# Side-Chain Choices in an Antibody Fv Against an AraC Family Domain

The target is an AraC family ligand binding domain-containing protein from Alphaproteobacteria.

Target sequence: MSAIRRVRSSERVFSQIGGPPGTITVSRDVSTKESQSFGVSVGLFENCDMEWTVLYDEYMYILEGTLSLETREGTFDLEPGDGIWLPDGTWMVYRAEFARAVIVVEPVNWREIHGYE

Starting Fv, numbered sequentially along each chain: VH: QVQLQQSGPGLVKPSQTLSLTCGISGDSVSSFIHAWNWLRQSPSRGLEWLGRTYYYSRWRNDYAVSMKSRITINPDTSRNQFSLQLNSVTPEDTAVYYCARSPGGQFFSTESDFGVWGRGTLVTVSS VL: QSVLTQPPSASGTPGQRVTISCSGSSSNIGITDVNWYQQVPGKPPKLLIYYNDDRRSGVSDRFSGSKSGTSASLAISGLQSEDEADYYCEAWDTSTRSAVFGGGTKLTVL

Co-folded model of the target and the binder:
Amino acid sequence: MSAIRRVRSSERVFSQIGGPPGTITVSRDVSTKESQSFGVSVGLFENCDMEWTVLYDEYMYILEGTLSLETREGTFDLEPGDGIWLPDGTWMVYRAEFARAVIVVEPVNWREIHGYE
Amino acid sequence: QVQLQQSGPGLVKPSQTLSLTCGISGDSVSSFIHAWNWLRQSPSRGLEWLGRTYYYSRWRNDYAVSMKSRITINPDTSRNQFSLQLNSVTPEDTAVYYCARSPGGQFFSTESDFGVWGRGTLVTVSS
Amino acid sequence: QSVLTQPPSASGTPGQRVTISCSGSSSNIGITDVNWYQQVPGKPPKLLIYYNDDRRSGVSDRFSGSKSGTSASLAISGLQSEDEADYYCEAWDTSTRSAVFGGGTKLTVL
């Protein structure tokens, strides 16, 4: 089931998914309700210092602020307009005083695949 | 398939310690992507979350404020299980006790969807 | 005394749509996702809805969730007799660092 759906910025509802320290809040623009392939969120990273290993392929595009990603391949500092590809299994530490980013993940049903549900 | 298998006594005397164990199959208690929870349910009080343990860099615990003085939740990695100890019980602690798995780790620490549950253990506190 | 407030009961006839409300605060529903559980007697709760409005795999599309401000709602369309159960809302409360539940709603199908 798919229909074209515009997401207006003023209508986004953000939910905190992580912290402390700091917070990560997300609005899920494209989820399993719309897509069988990839998911899309807008994320807000505030005073973040959070370790994670992604369970999906991820692309991030920075809209505002700066985001630093510590990885085994080095630390990547991202500014507005920068993007980064993070393959499934990449370990990282997300660091930001403030950042807003578009986050794309594939597959969208990664929670089901990894037994979260 | 992940399954949770509860064990422990169903009758505990007032002032004693309630002890329950939850065995895990199909997953590891030390998985950094999950948290291991205890909950309980009684007819008068409904569902109550008691606390959780999870591994993120080190073992961590979160306990319900009302329970902090009496509760301990410990992992046992060698047996792939986790336990509940609730001290100084009273008849108000009579309930069905559940273990459950939720998302874990620092990154998803505020996600509390309980997707896998044990079958429950009725614990009666009575003299 | 539940942290989240639900009506204690709800009812409907087969084929109707019913809704179950859940009211919380800015430290829980207002900032974190709402989960919904179905419980039949003698069984543990079963996760139906997570992330406010996402159905768990295998859950009928007759179930839907929504959230606005500090309130959430579970809707069941095309009501069937097997929907008769207790329903609980739940969310993480960031101020107490704990999962908090509603008192449950007993749904009766007439």

All structures and binding changes here are computational predictions, not experimental observations.

## 1. Heavy-chain Asp113 to Asn

In the starting design, the first parent, this CDR-H3 aspartate forms a salt bridge with target Arg111. With Asn, the modelled interface improves, and the candidate becomes the parent.

The amide hydrogen-bonds to the backbone of target Tyr116, as does heavy-chain Gly104. Unlike aspartate, asparagine can donate a hydrogen bond, and better anchoring of the target's C-terminal tail may outweigh the lost bridge.

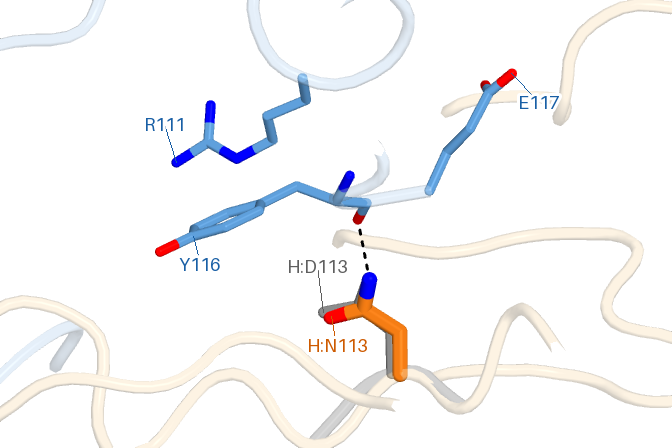
Heavy-chain Asp113 (gray) to Asn (orange), with target Arg111, Tyr116 and Glu117 in blue. Throughout, dashed lines are the polar contacts of just the one model drawn; the discussion ignores those that don't recur across predictions.

## 2. Heavy-chain Gly115 to Asn

This CDR-H3 glycine only grazes target Glu117. The modelled interface deteriorates with Asn, so the parent stays.

Asn reaches Glu117 and hydrogen-bonds to the target's Tyr116 backbone, but light-chain Leu47 loses contact with Glu117. Adding a side chain may disturb how the tail sits.

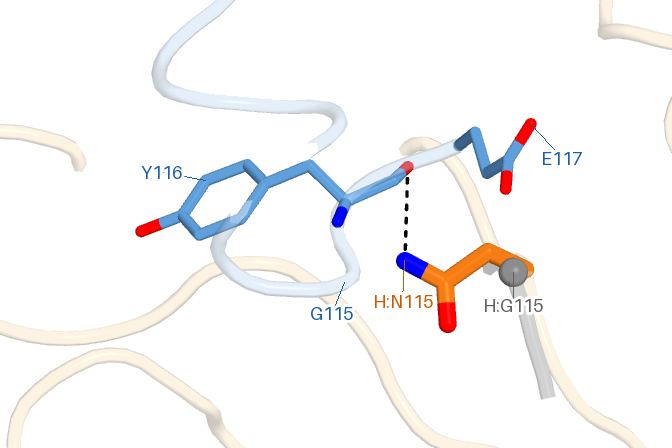
Heavy-chain Gly115 to Asn, with target Gly115, Tyr116 and Glu117.

## 3. Light-chain Arg56 to Glu

The CDR-L2 arginine lies against target Glu117. Reversing its charge makes the modelled interface deteriorate sharply, and the substitution is dropped.

The new carboxylate sits close to that of Glu117, so repulsion probably contributes.

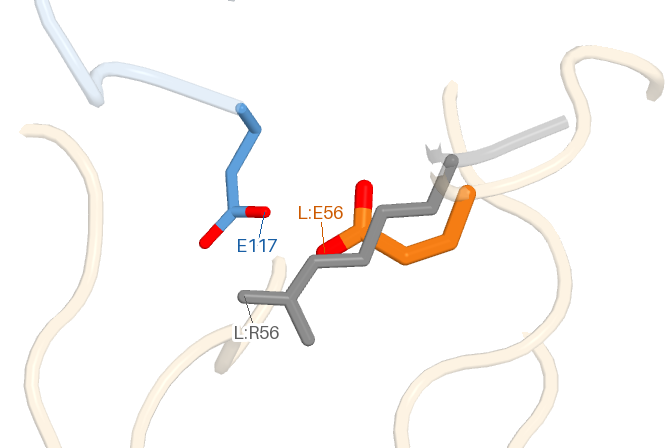
Light-chain Arg56 to Glu, with target Glu117.

## 4. Heavy-chain Gly115 to Arg

Arginine now replaces the glycine at the edge of target Glu117. The modelled interface deteriorates, and Gly is kept.

Arg makes a salt bridge with Glu117 and a hydrogen bond to the target's Tyr116 backbone. However, heavy-chain His34 and Gly104 lose their hydrogen bonds to the tail. As with Asn, the new contacts seem to displace more useful ones.

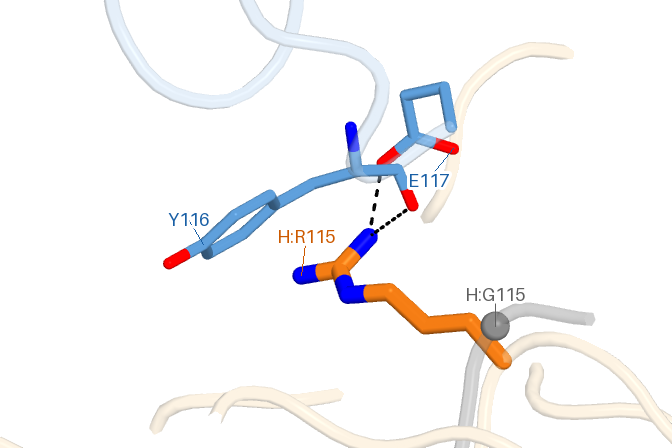
Heavy-chain Gly115 to Arg, with target Tyr116 and Glu117.

## 5. Heavy-chain Ile33 to Trp

In CDR-H1, Ile33 nestles against target Trp52, Leu55 and Tyr116, its backbone hydrogen-bonded to Tyr116. Under this substitution the modelled interface deteriorates, leaving the parent in place.

Trp keeps those contacts and adds a hydrogen bond to the target's Thr53 backbone. Its bulk may shift the tail, since heavy-chain His34 releases target His114 and light-chain Leu47 releases Glu117.

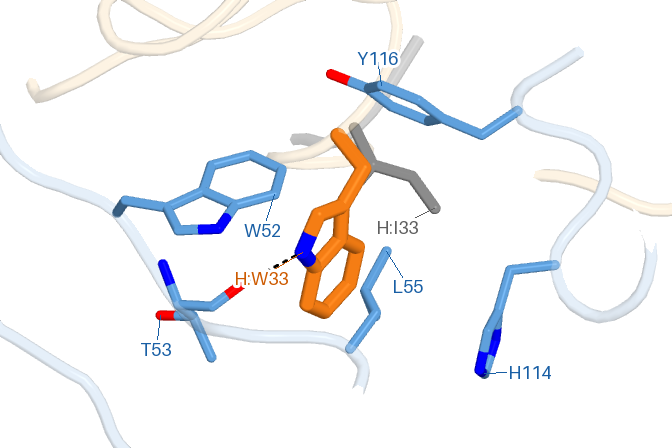
Heavy-chain Ile33 to Trp, with target Trp52, Thr53, Leu55 and Tyr116.

## 6. Heavy-chain Tyr56 to Phe

This CDR-H2 tyrosine rests on target Glu51 and Trp52 and hydrogen-bonds to their backbone. The modelled interface is essentially unchanged by Phe, and the parent stands.

Phe retains only the contact with Glu51. The hydroxyl's bonds apparently add little, perhaps because water could satisfy the same groups.

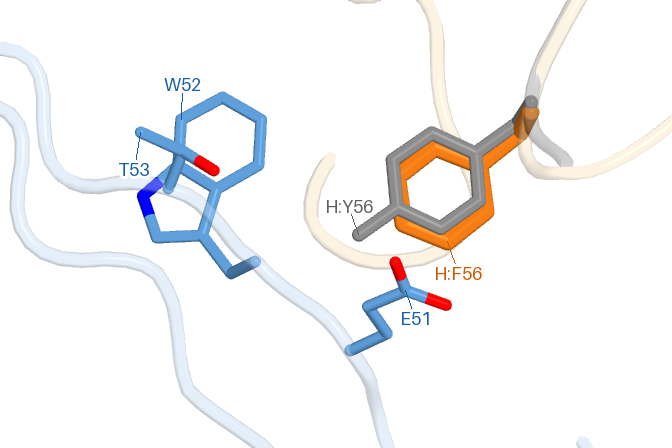
Heavy-chain Tyr56 to Phe, with target Glu51, Trp52 and Thr53.

## 7. Heavy-chain Thr110 to Arg

Thr110 in CDR-H3 touches target Gln16 and Ile17 and hydrogen-bonds to their backbone. With Arg the modelled interface holds about level, so Thr remains.

Arg hydrogen-bonds to Gln16 and to the backbone from Ile17 to Gly19. The cost of immobilizing a long, flexible side chain may cancel these gains.

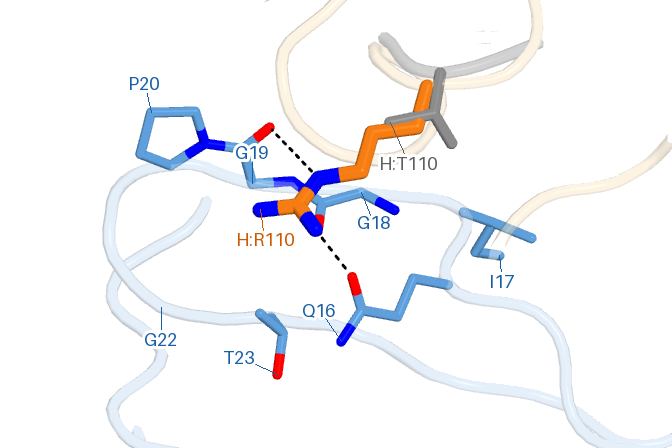
Heavy-chain Thr110 to Arg, with target Gln16, Ile17, Gly18 and Gly19.

## 8. Light-chain Arg56 to Asn

Here a neutral amide replaces the arginine lying along target Glu117. The modelled interface deteriorates greatly, and the candidate is set aside.

Asn scarcely reaches Glu117. Repulsion therefore cannot be the whole explanation for the Glu result: arginine's length and positive charge probably help in their own right.

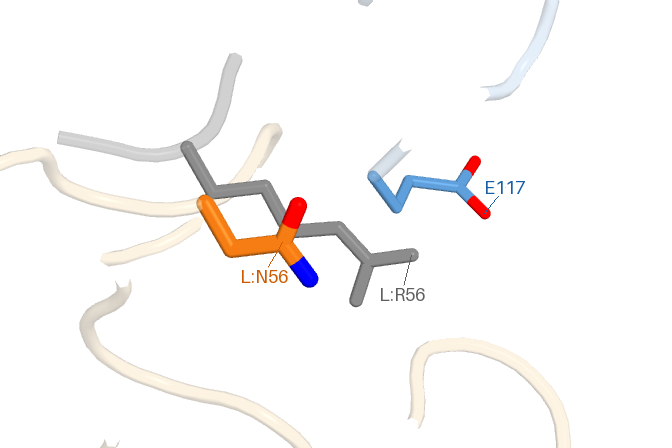
Light-chain Arg56 to Asn, with target Glu117.

## 9. Heavy-chain Arg101 to Leu

Arg101 in CDR-H3 hydrogen-bonds to the backbone of target Gly115. Leu causes the modelled interface to deteriorate and is not carried forward.

Its hydrocarbon side chain cannot donate that bond and hardly meets Gly115. Heavy-chain His34, Gly104 and Phe108 also lose tail contacts, suggesting that Arg101 helps position this segment.

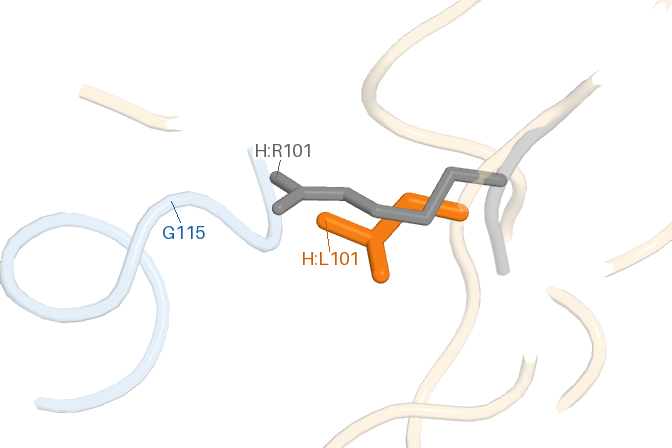
Heavy-chain Arg101 to Leu, with target Gly115.

## 10. Heavy-chain Ser57 to Asn

This CDR-H2 serine hydrogen-bonds to target Glu51. The substitution leaves the modelled interface much as it was, and the parent is retained.

Asn makes the same bond, so either small donor seems adequate.

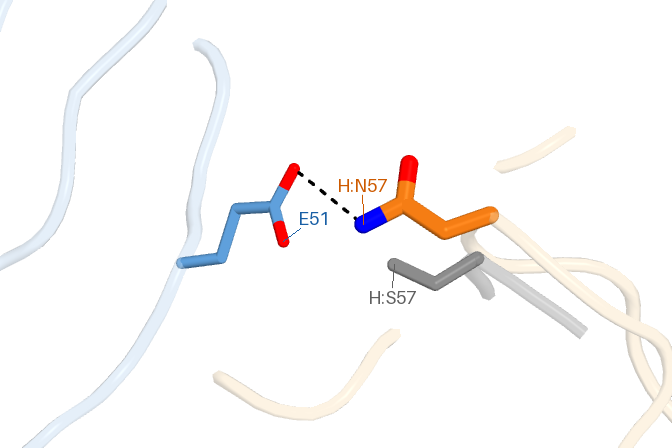
Heavy-chain Ser57 to Asn, with target Glu51.

## 11. Light-chain Tyr50 to Asn

Although a framework residue, Tyr50 both lies against and hydrogen-bonds to target Glu117. When it becomes Asn, the modelled interface deteriorates, so Tyr stays.

Asn makes little contact with Glu117, and heavy-chain Asn113 loses its bond to target Tyr116. The ring probably provides support and reach that a short amide cannot.

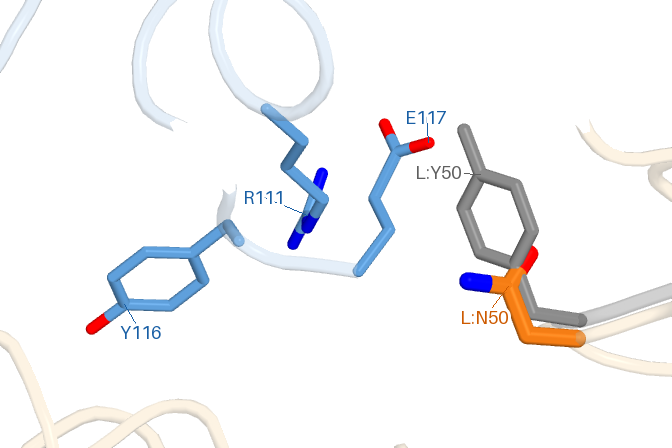
Light-chain Tyr50 to Asn, with target Arg111, Tyr116 and Glu117.

## 12. Light-chain Arg56 to Tyr

This candidate puts an aromatic ring where arginine meets target Glu117. The modelled interface deteriorates, though less than with Glu or Asn, and the parent is kept.

Tyr still contacts Glu117, but heavy-chain Ile33 and His34 lose interactions with Tyr116. Bulk seems to be only a partial replacement for arginine.

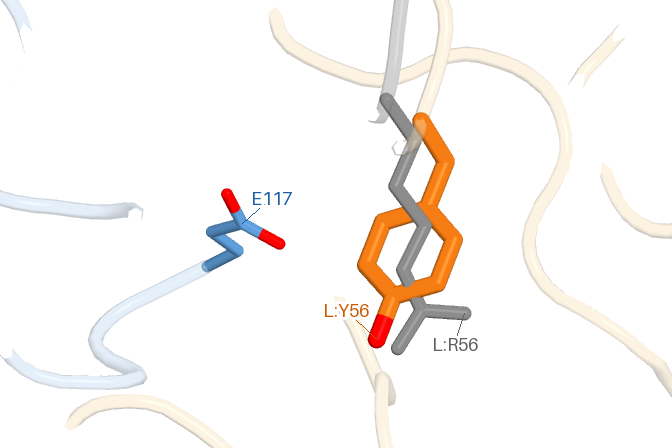
Light-chain Arg56 to Tyr, with target Glu117.

## 13. Light-chain Arg56 to His

The arginine against target Glu117 is exchanged for an imidazole. Again the modelled interface deteriorates, and Arg remains.

His, usually uncharged at neutral pH, behaves like Tyr: it keeps the Glu117 contact while the same heavy-chain interactions with Tyr116 disappear. Together, the variants suggest that both size and positive charge matter here.

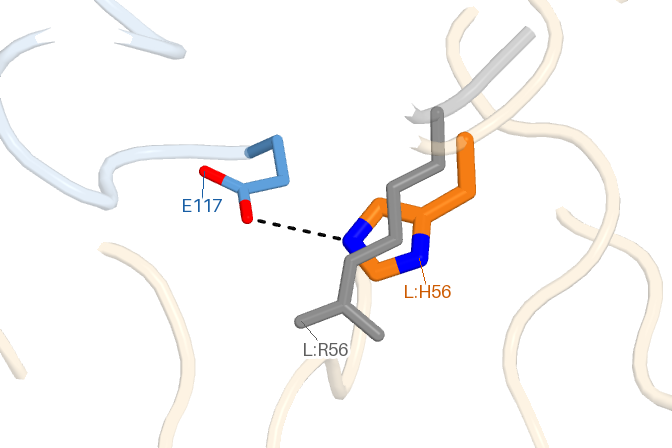
Light-chain Arg56 to His, with target Glu117.

## 14. Heavy-chain Thr110 to His

Histidine replaces the threonine bonded to the backbone of target Gln16 and Ile17. The modelled interface improves, making this candidate the parent.

His hydrogen-bonds to the Gln16 side chain and the backbone of Gln16, Ile17 and Gly19, and also touches Gly18. Arg made similar contacts without benefit, so contacts alone do not explain the difference. The compact ring may cost less to hold still.

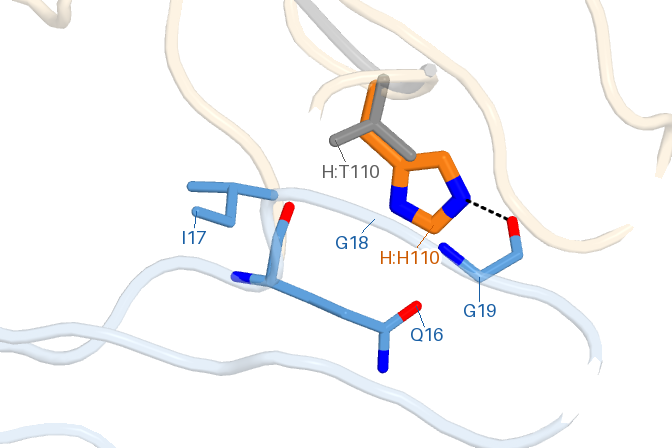
Heavy-chain Thr110 to His, with target Gln16, Ile17, Gly18 and Gly19.

## 15. Light-chain Arg97 to Leu

Arg97 in CDR-L3 leans on target Pro20. The modelled interface shows no clear change with Leu, which is not adopted.

Leu only brushes the proline, so this contact probably contributes little.

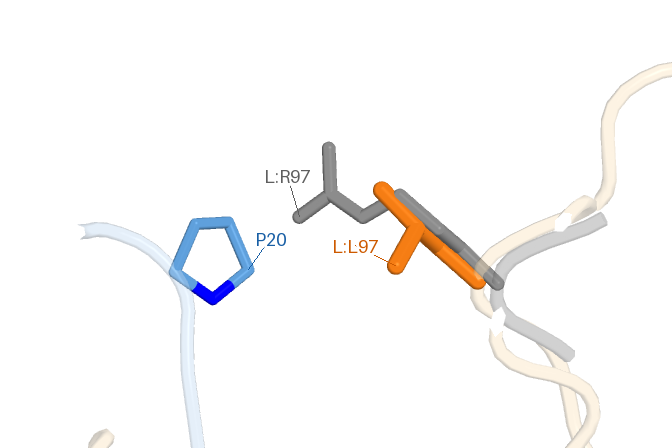
Light-chain Arg97 to Leu, with target Pro20.

## 16. Light-chain Asp33 to Asn

This CDR-L1 aspartate hydrogen-bonds to target Ser15 and forms a salt bridge with Arg28. With the amide, the modelled interface improves, and the candidate becomes the parent.

Asn keeps the Ser15 bond, while Arg28 pairs with light-chain Asp54 and loses its bridge to heavy-chain Glu111. Removing a charge may relieve crowding among carboxylates competing for that arginine.

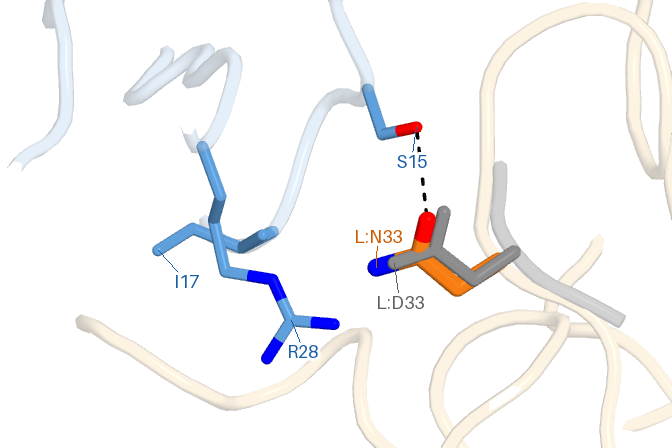
Light-chain Asp33 to Asn, with target Ser15, Ile17 and Arg28.

## The best design

The best design carries heavy-chain Asp113 to Asn, heavy-chain Thr110 to His and light-chain Asp33 to Asn. Its modelled interface improves greatly over the start and is predicted with confidence.

Final sequence: VH: QVQLQQSGPGLVKPSQTLSLTCGISGDSVSSFIHAWNWLRQSPSRGLEWLGRTYYYSRWRNDYAVSMKSRITINPDTSRNQFSLQLNSVTPEDTAVYYCARSPGGQFFSHESNFGVWGRGTLVTVSS VL: QSVLTQPPSASGTPGQRVTISCSGSSSNIGITNVNWYQQVPGKPPKLLIYYNDDRRSGVSDRFSGSKSGTSASLAISGLQSEDEADYYCEAWDTSTRSAVFGGGTKLTVL

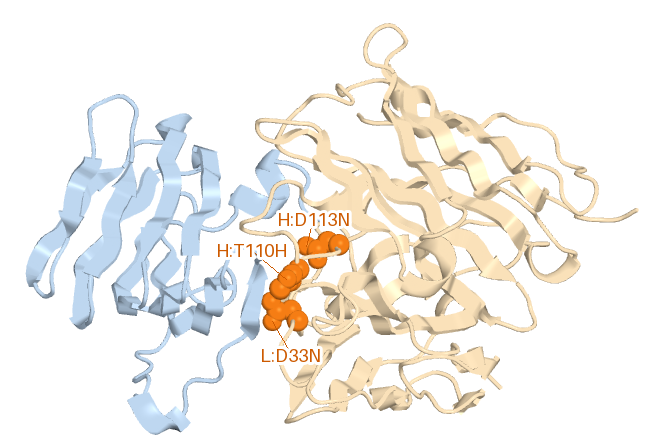
The final complex, with the target pale blue, the binder pale orange and the substituted side chains as orange spheres.

## What the predictions favor

The target's tail, His114 to Glu117, appears most sensitive. The predictions favor hydrogen-bond donors toward its backbone, at heavy-chain Arg101 and Asn113, and large side chains beside Glu117, at light-chain Tyr50 and the positively charged Arg56.

Along target Gln16 to Gly19, they favor a compact polar ring, heavy-chain His110. Near target Ser15 and Arg28, neutral light-chain Asn33 is preferred, with light-chain Asp54 supplying the countercharge. Heavy-chain Phe107 and Phe108 cover the hydrophobic patch around target Ile17 and Trp52, though neither is varied here. Heavy-chain positions 56 and 57 and light-chain position 97 tolerate the substitutions tried.

The predictions argue against an acidic or short side chain at light-chain 56, enlarging heavy-chain Gly115, and a bulky Trp at heavy-chain 33. Extra contacts and salt bridges are no guarantee of a better modelled interface, especially when they unsettle the target's tail.